# Fitting a nanobody to a DUF2969 domain-containing protein

The surface this nanobody covers is formed by a strand and a helix of its target, a DUF2969 domain-containing protein. The binder's third complementarity-determining loop (CDR3) runs along the strand, backbone to backbone, while CDR1, CDR2 and part of the framework meet the helix.

Target sequence: MSKKDKKIEIQILDAQVTVNGTKVDGYQLVIGKKIVGQIAELDSKFAVIKGEQVSGFYKNLDQAMGNIIEEYNLNR

Starting nanobody: QGQLVESGGGLVQPGGSLRLSCADAGSTSGILMMAWYRQAPGKERELVARILSDGDIGYADFVKGRFTISRDNAKSTLYLQMNSLKPEDTAMYYCARFVGNGRSATLYWGQGTRVTVSA

A model of the two together, with the target as the first chain:
């Protein structure tokens, strides 16, 4: 089958996420076998993690996921 | 899935305006984000603007106040008002919908509408 899908499915997995060298509870967003984003639970907020550093804090998981997916390149 | 249909693209001169529309035939539960993306020739697709489920709106830096994203709740239609258009805004513009379902989520997009800005 060579038809292009106009959708991408993302799995949300519980995971340990490294923040400045320390492992904390959080989530991985996965497309296929590729991790496309990480979220850490810090200070009662949801932190988007890039390169082991906090990129931003969000009040709920949905907003953190939205931030990650909004930067995802749909043509990759 | 293929329920997103973009319209409103066209040829305009620099400084002109266009209003893009996205008909979403399914007003579904679990919408986390609606967004506009664009892809210019030879470039990767990039975010233009998005609305989160709580109404929070974000724009890419290149928008610089020229575009406004909005949604008509009654008609489940997403809009992008584009003002002060520049040649570098020339691209295919795509409507996208991010929908959650428990431990998964799906990003959908349409076929796009072409915007050409040239003198």

Residues are numbered sequentially along each chain, not by an antibody scheme. All structures and binding effects here are computed, not measured, and may be mistaken.

## Step 1. Leu32 to Ile

Changing the binder's Leu32 to Ile, in CDR1, makes computed binding go up. Both side chains rest against target Asp62. Elsewhere, binder Phe98 gains contact with target Ile10, and binder Arg103 loses its salt bridge to target Asp14. Isoleucine branches closer to the backbone and may seat the loop differently, though the contacts give no clear cause. The mutation is kept.

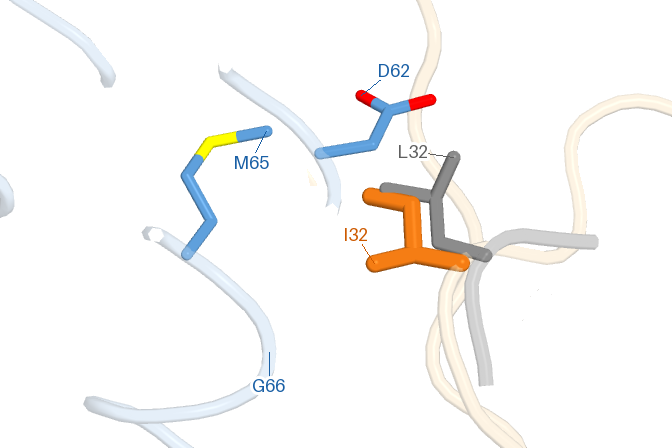
Leu32 to Ile near target Asp62, Met65 and Gly66, with the old side chain gray, the new one orange and target residues blue. Each close-up shows one of several predicted models, with close polar atoms joined by dashes; the text goes by what most predictions agree on, which may be fewer bonds.

## Step 2. Ala105 to Leu

With Ala105 to Leu in CDR3, computed binding goes down. The alanine makes a backbone hydrogen bond with target Ile10. The mutant cannot be placed reliably on the target, so there are no new contacts to explain the drop. The best design so far is unchanged.

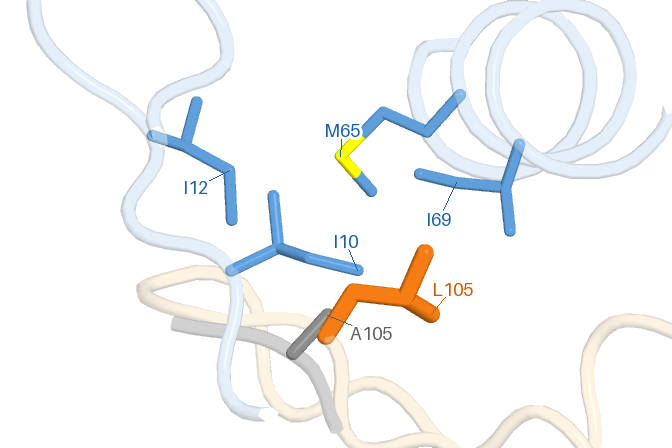
Ala105 to Leu, with target Ile10, Ile12, Met65 and Ile69.

## Step 3. Ser53 to Ala, Asp54 to Glu, Ala105 to Leu

Combining Ser53 to Ala and Asp54 to Glu in CDR2 with Ala105 to Leu sends computed binding sharply down. Beforehand, binder Ser53 has no lasting contact, Asp54 hydrogen-bonds to target Gln63, and Ala105 pairs with target Ile10. The mutant's placement is uncertain, and no single mutation can be blamed. The set is discarded.

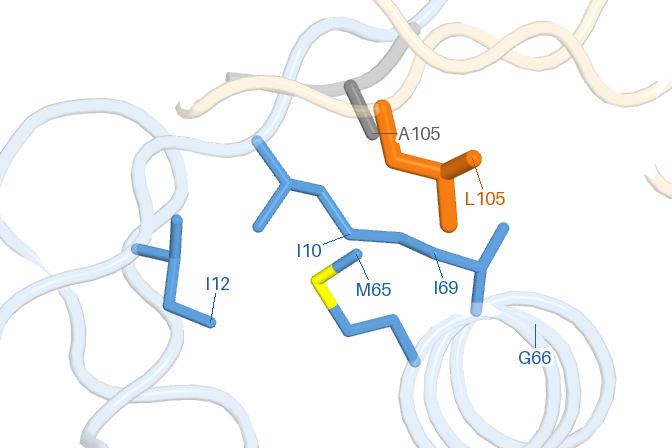
Ala105 to Leu from this combination, near target Ile10, Ile12, Met65 and Ile69.

## Step 4. Gly30 to Arg, Met33 to Phe, Ala105 to Leu

Gly30 to Arg and Met33 to Phe in CDR1, together with Ala105 to Leu, take computed binding up by a wide margin. Where glycine had no regular partner, Arg30 forms a salt bridge with target Asp62. Phe33 retains methionine's contacts with target Gly66 and Glu70 and adds Ile69, plausibly because a helix glycine leaves room for a flat ring.

Leu105 keeps the backbone bond and lays its side chain against the target's nonpolar Ile10 and Met65. Binder Arg103 also regains its salt bridge to target Asp14. Since Leu105 alone was unfavorable, its effect seems to depend on context, and the credit belongs to the combination. All three mutations carry forward.

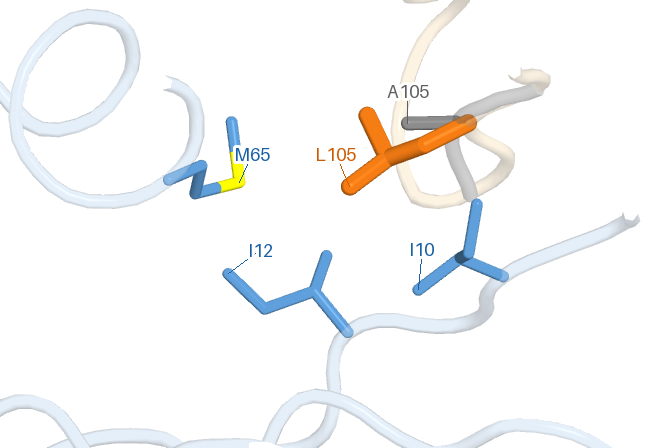
Ala105 to Leu beside target Ile10, Ile12 and Met65.

## Step 5. Arg50 to Lys, Leu105 to Asp, Leu107 to Pro

After Arg50 to Lys, Leu105 to Asp and Leu107 to Pro, computed binding goes far down. Before the change, Arg50 in CDR2 forms a salt bridge with target Glu70, and both leucines pair with the target strand. No dependable complex emerges afterward. Proline lacks a backbone NH and may disrupt pairing with target Ile8, but its effect is not isolated. None is kept.

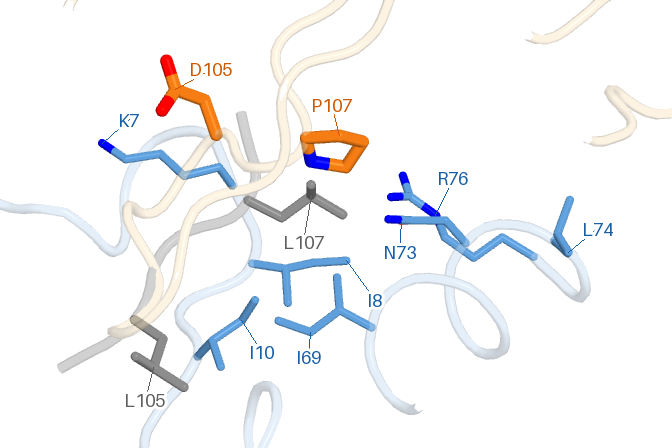
Leu107 to Pro and Leu105 to Asp, with target Ile8, Ile10, Ile69 and Leu74.

## Step 6. Phe98 to Thr

Mutating Phe98 to Thr in CDR3 brings computed binding up. The ring touched target Met65, Gly66 and Ile69, whereas threonine reaches only Ile69. The binder shifts: its Tyr37 and Arg45 engage target Asn73 in place of its Glu44, and its Leu105 reaches target Ile12, while some other contacts lapse. The smaller side chain may let the whole interface settle more comfortably. This becomes the best design so far.

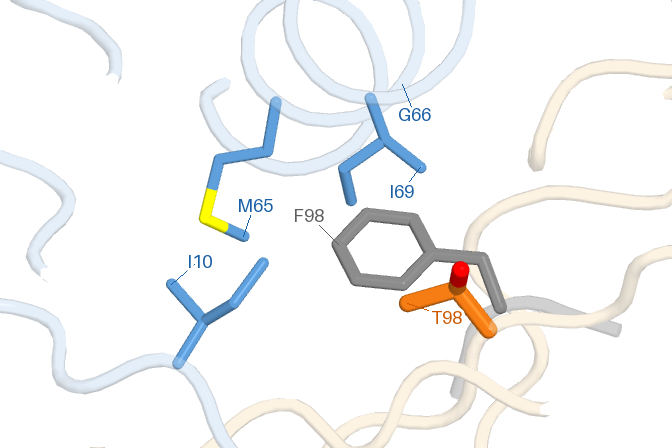
Phe98 to Thr, with target Ile10, Met65, Gly66 and Ile69.

## Step 7. Phe33 to Ala, Thr98 to Asn, Gly102 to Lys

Phe33 to Ala, Thr98 to Asn and Gly102 to Lys together drive computed binding steeply down. Binder Phe33 and Thr98 both contact target Ile69, while Gly102 only grazes target Ile12. The mutant has no trustworthy placement, so lost nonpolar cover over the helix is only a possible cause. All three are dropped.

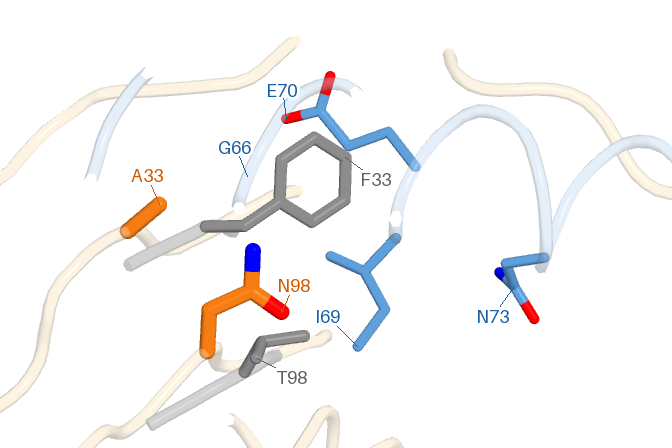
Phe33 to Ala and Thr98 to Asn, with target Gly66, Ile69, Glu70 and Asn73.

## Step 8. Gly58 to Arg

Gly58 to Arg, in CDR2, leaves computed binding about level. Glycine had no consistent contact, and arginine adds a salt bridge to target Glu70. That carboxylate already pairs with binder Arg50, which may be why another partner adds little. Gly58 stays.

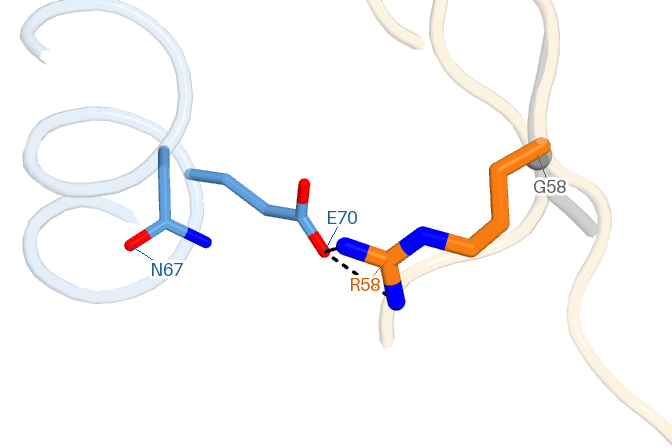
Gly58 to Arg near target Asn67 and Glu70.

## Step 9. Gly100 to Ile, Ser104 to Thr

With Gly100 to Ile and Ser104 to Thr in CDR3, computed binding goes up. Ile100 meets target Ile12, a nonpolar contact glycine did not supply. Ser104 hydrogen-bonded to target Glu9; threonine instead lies against target Glu9 and Gln11 and hydrogen-bonds to the latter. Binder Asp54 also gains a salt bridge to target Lys59. Both new residues are beta-branched, a shape that favors extended backbone and may suit pairing along a strand. Their contributions cannot be separated, and both are kept.

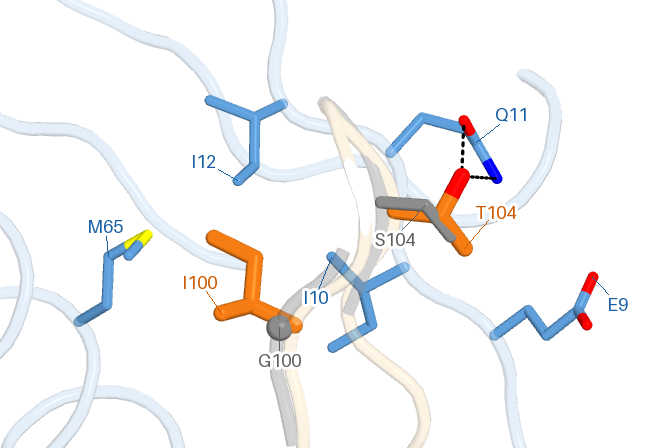
Ser104 to Thr and Gly100 to Ile, with target Glu9, Gln11 and Ile12.

## Step 10. Asp54 to Gly, Leu107 to Tyr

Pairing Asp54 to Gly with Leu107 to Tyr pushes computed binding far down. Glycine gives up the links to target Lys59 and Gln63. Tyrosine keeps the backbone bond to target Ile8 and contact with Ile69, but trades Ile10 and Tyr72 for a hydrogen bond to Asn73. This comparison alone cannot divide the blame, and neither mutation is retained.

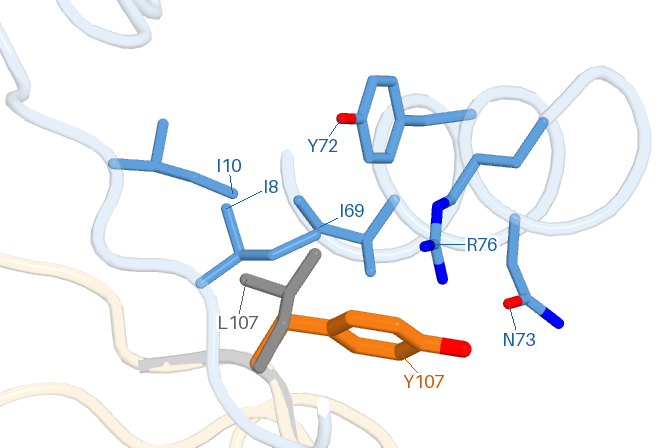
Leu107 to Tyr among target Ile10, Ile69, Tyr72 and Asn73.

## Step 11. Thr104 to Gln

On changing Thr104 to Gln, computed binding holds roughly steady. Glutamine reproduces the contacts with target Glu9 and Gln11, including the hydrogen bond. Either polar side chain apparently serves, so beta-branching does not seem essential here. Thr104 remains.

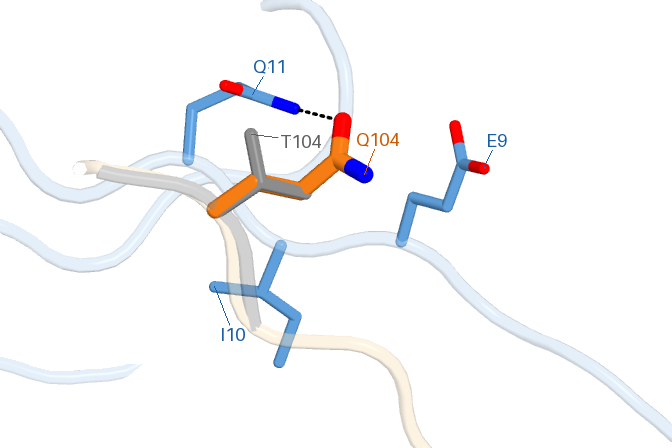
Thr104 to Gln beside target Glu9, Ile10 and Gln11.

## Step 12. Leu105 to Asp, Leu107 to Ser

Leu105 to Asp and Leu107 to Ser bring computed binding down. Both backbone bonds to the target strand survive. However, Asp105 loses target Leu29 and puts a charge among nonpolar side chains, while Ser107 exchanges target Ile10, Ile69 and Tyr72 for a hydrogen bond to Arg76. Backbone pairing probably works best with hydrophobic packing beside it. The leucines stay.

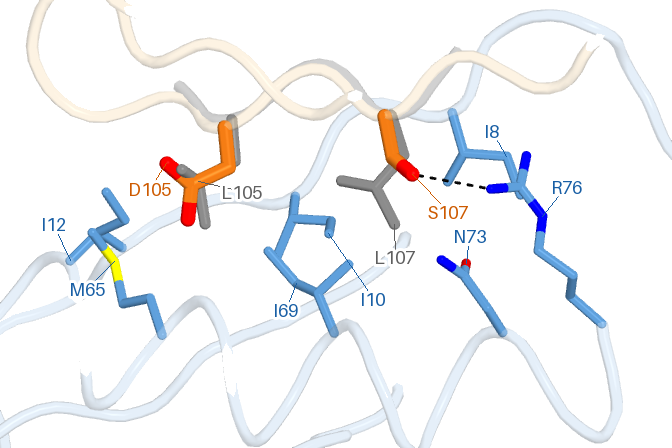
Leu105 to Asp and Leu107 to Ser, with target Ile10, Ile12, Met65, Ile69 and Arg76.

## Step 13. Ile32 to Leu

Reverting Ile32 to Leu makes little difference to computed binding. Both isomers touch target Asp62 and Met65, and isoleucine's earlier advantage may have depended on surroundings that have since changed. The best design so far keeps Ile32.

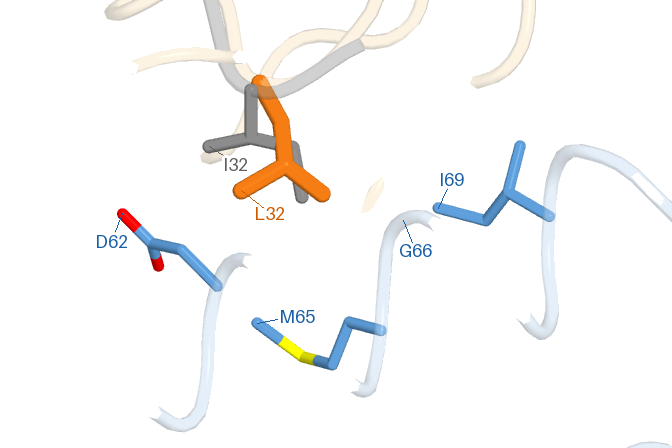
Ile32 to Leu, with target Asp62, Met65, Gly66 and Ile69.

## Step 14. Ser53 to Gly, Asp54 to Ile

With Ser53 to Gly and Asp54 to Ile, computed binding is essentially unchanged. Position 53 loses contact with target Asp62, and position 54 loses its salt bridge to target Lys59 and hydrogen bond to Gln63. These polar links may be worth little because water competes for them. The mutations are not adopted.

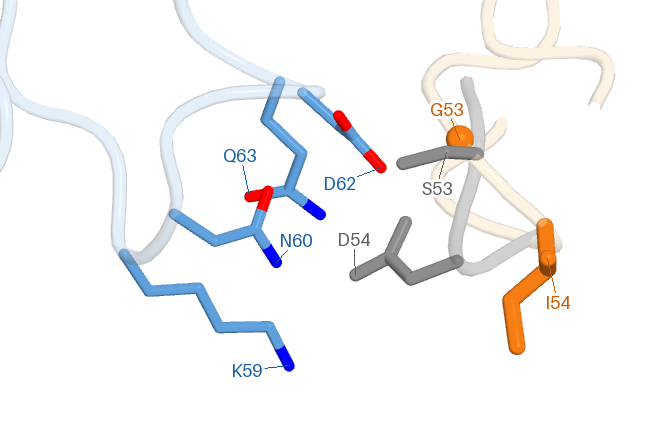
Asp54 to Ile and Ser53 to Gly near target Lys59, Asp62 and Gln63.

## Step 15. Leu107 to Tyr

Leu107 to Tyr on its own sends computed binding sharply down. Again tyrosine leaves target Ile10 and Tyr72 and bonds to Asn73, and again binder Tyr37 loses its hydrogen bond to the backbone of target Glu70. Binder Phe33 also loses target Ile69. The bulky, polar-tipped ring likely fits poorly between strand and helix, which would be enough to account for step 10. Leu107 is retained.

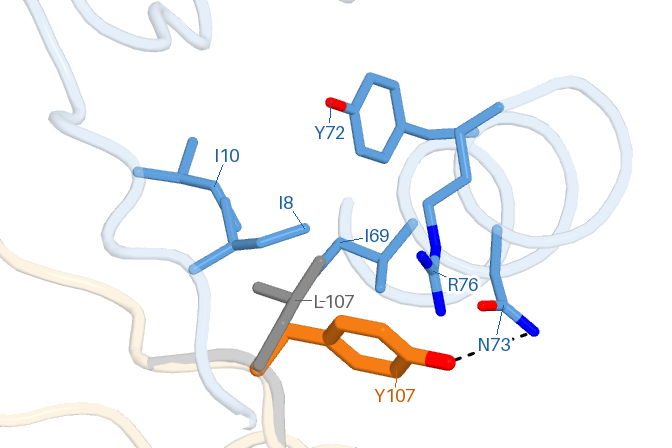
Leu107 to Tyr, with target Ile8, Ile10, Ile69, Tyr72 and Asn73.

## Step 16. Arg30 to Asn

Switching Arg30 to Asn hardly moves computed binding. The salt bridge to target Asp62 disappears and asparagine finds no replacement, suggesting that this charge pair is dispensable in the current design. Arg30 stays.

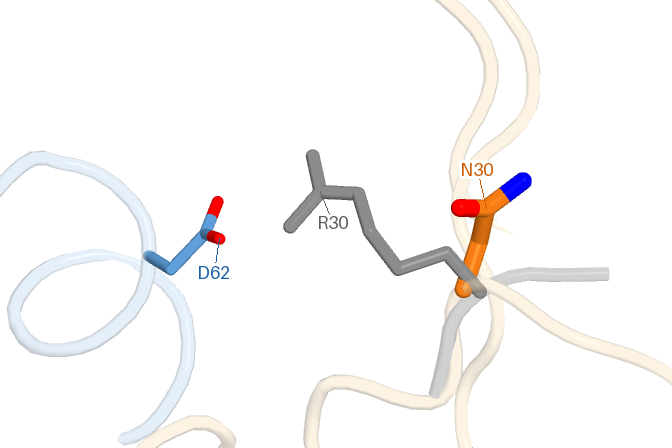
Arg30 to Asn near target Asp62.

## Step 17. Tyr108 to Trp

Tyr108 to Trp, at the end of CDR3, gives about the same computed binding. Either ring leans on target Lys7, and the larger one finds no further partner. The mutation is not kept.

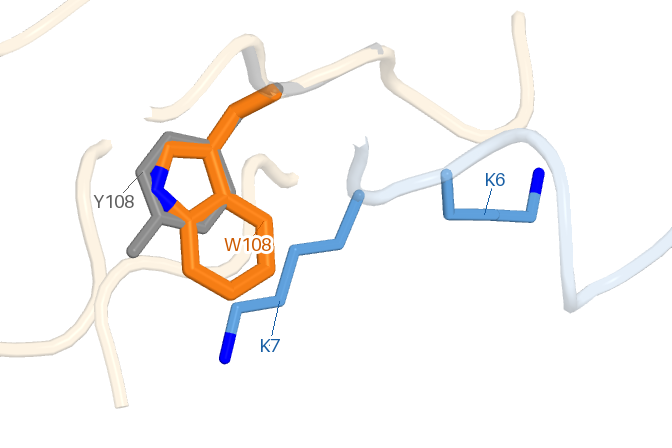
Tyr108 to Trp beside target Lys6 and Lys7.

## Step 18. Phe33 to Pro, Leu52 to Ile

Under Phe33 to Pro and Leu52 to Ile, computed binding goes down heavily. Proline retains target Ile69 but loses Gly66 and Glu70. Ile52 in CDR2 retains target Gln63 but also loses Gly66, and binder Tyr37 no longer bonds to the backbone of target Glu70. Uncovering the helix is a plausible cause, and proline may also distort the binder's backbone. Neither effect is isolated, and both mutations are discarded.

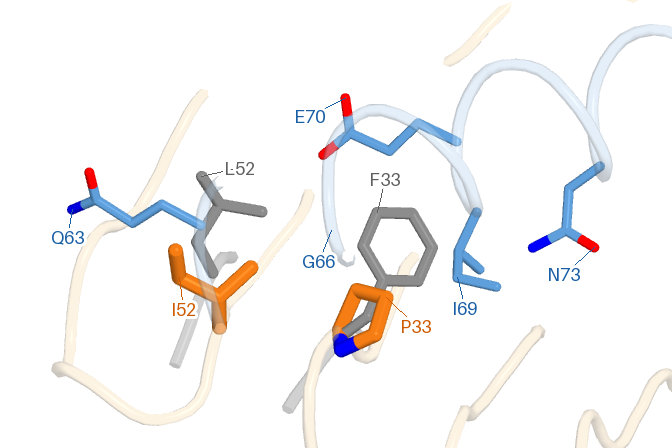
Phe33 to Pro and Leu52 to Ile, with target Gln63, Gly66, Ile69 and Glu70.

## Step 19. Tyr108 to Gly

Trimming Tyr108 to Gly leaves computed binding much as it was. Contact with target Lys7 vanishes, and glycine merely brushes target Arg76. Together with the tryptophan result, this suggests the side chain contributes little. Tyr108 remains.

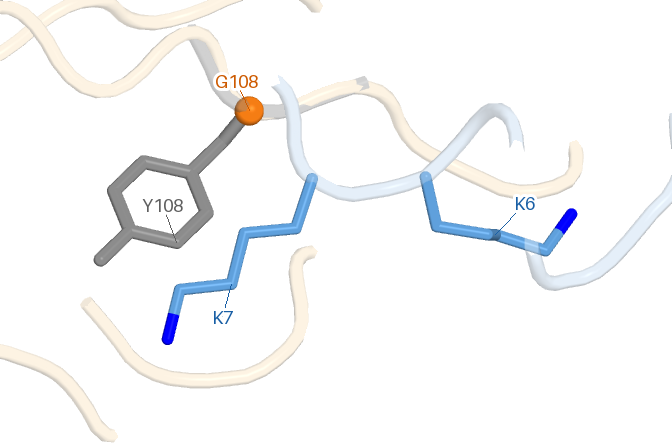
Tyr108 to Gly beside target Lys6 and Lys7.

## The resulting design

The best design overall comes from step 9, with computed binding far above the start. It carries Gly30 to Arg, Leu32 to Ile, Met33 to Phe, Phe98 to Thr, Gly100 to Ile, Ser104 to Thr and Ala105 to Leu.

Final sequence: QGQLVESGGGLVQPGGSLRLSCADAGSTSRIIFMAWYRQAPGKERELVARILSDGDIGYADFVKGRFTISRDNAKSTLYLQMNSLKPEDTAMYYCARTVINGRTLTLYWGQGTRVTVSA

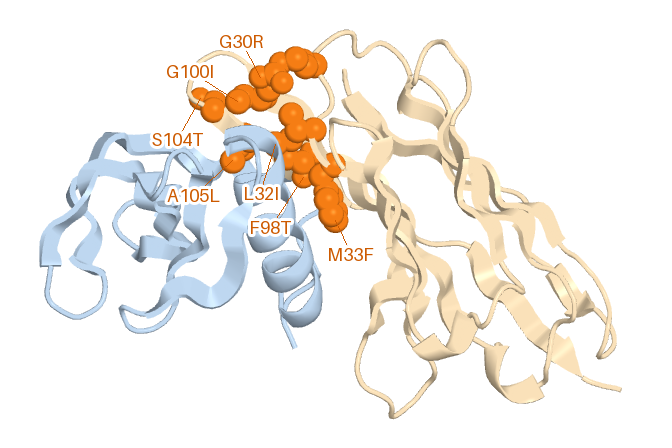
The whole final complex, with the target pale blue, the binder pale orange and side chains that differ from the start as orange spheres.

## What this target wants from a binder

The predictions favor an extended CDR3 whose backbone at positions 103, 105, 107 and 109 pairs with target Ile12, Ile10, Ile8 and Lys6, with aliphatic side chains filling the space between strand and helix. The clearest preference is for leucine at binder position 107, against target Ile10, Ile69 and Tyr72. Binder Leu105 and Ile100 extend this nonpolar surface, though each enters only as part of a combination. Position 104 accepts threonine or glutamine, either of which can bond to target Gln11.

Over the helix, the favored designs put an aromatic ring at binder position 33, across target Gly66 and Ile69, with a compact threonine at 98 and leucine at 52. Binder Tyr37, Arg45 and Arg50 engage the target from Glu70 to Leu74, although none is tested alone. Side chains at binder positions 30, 53, 54, 58 and 108 appear to matter less, and adding or removing salt bridges there scarcely changes predicted binding.

The predictions argue against tyrosine at binder position 107, and against combinations that make 105 and 107 charged or polar, remove the ring at 33, or place proline at 33 or 107.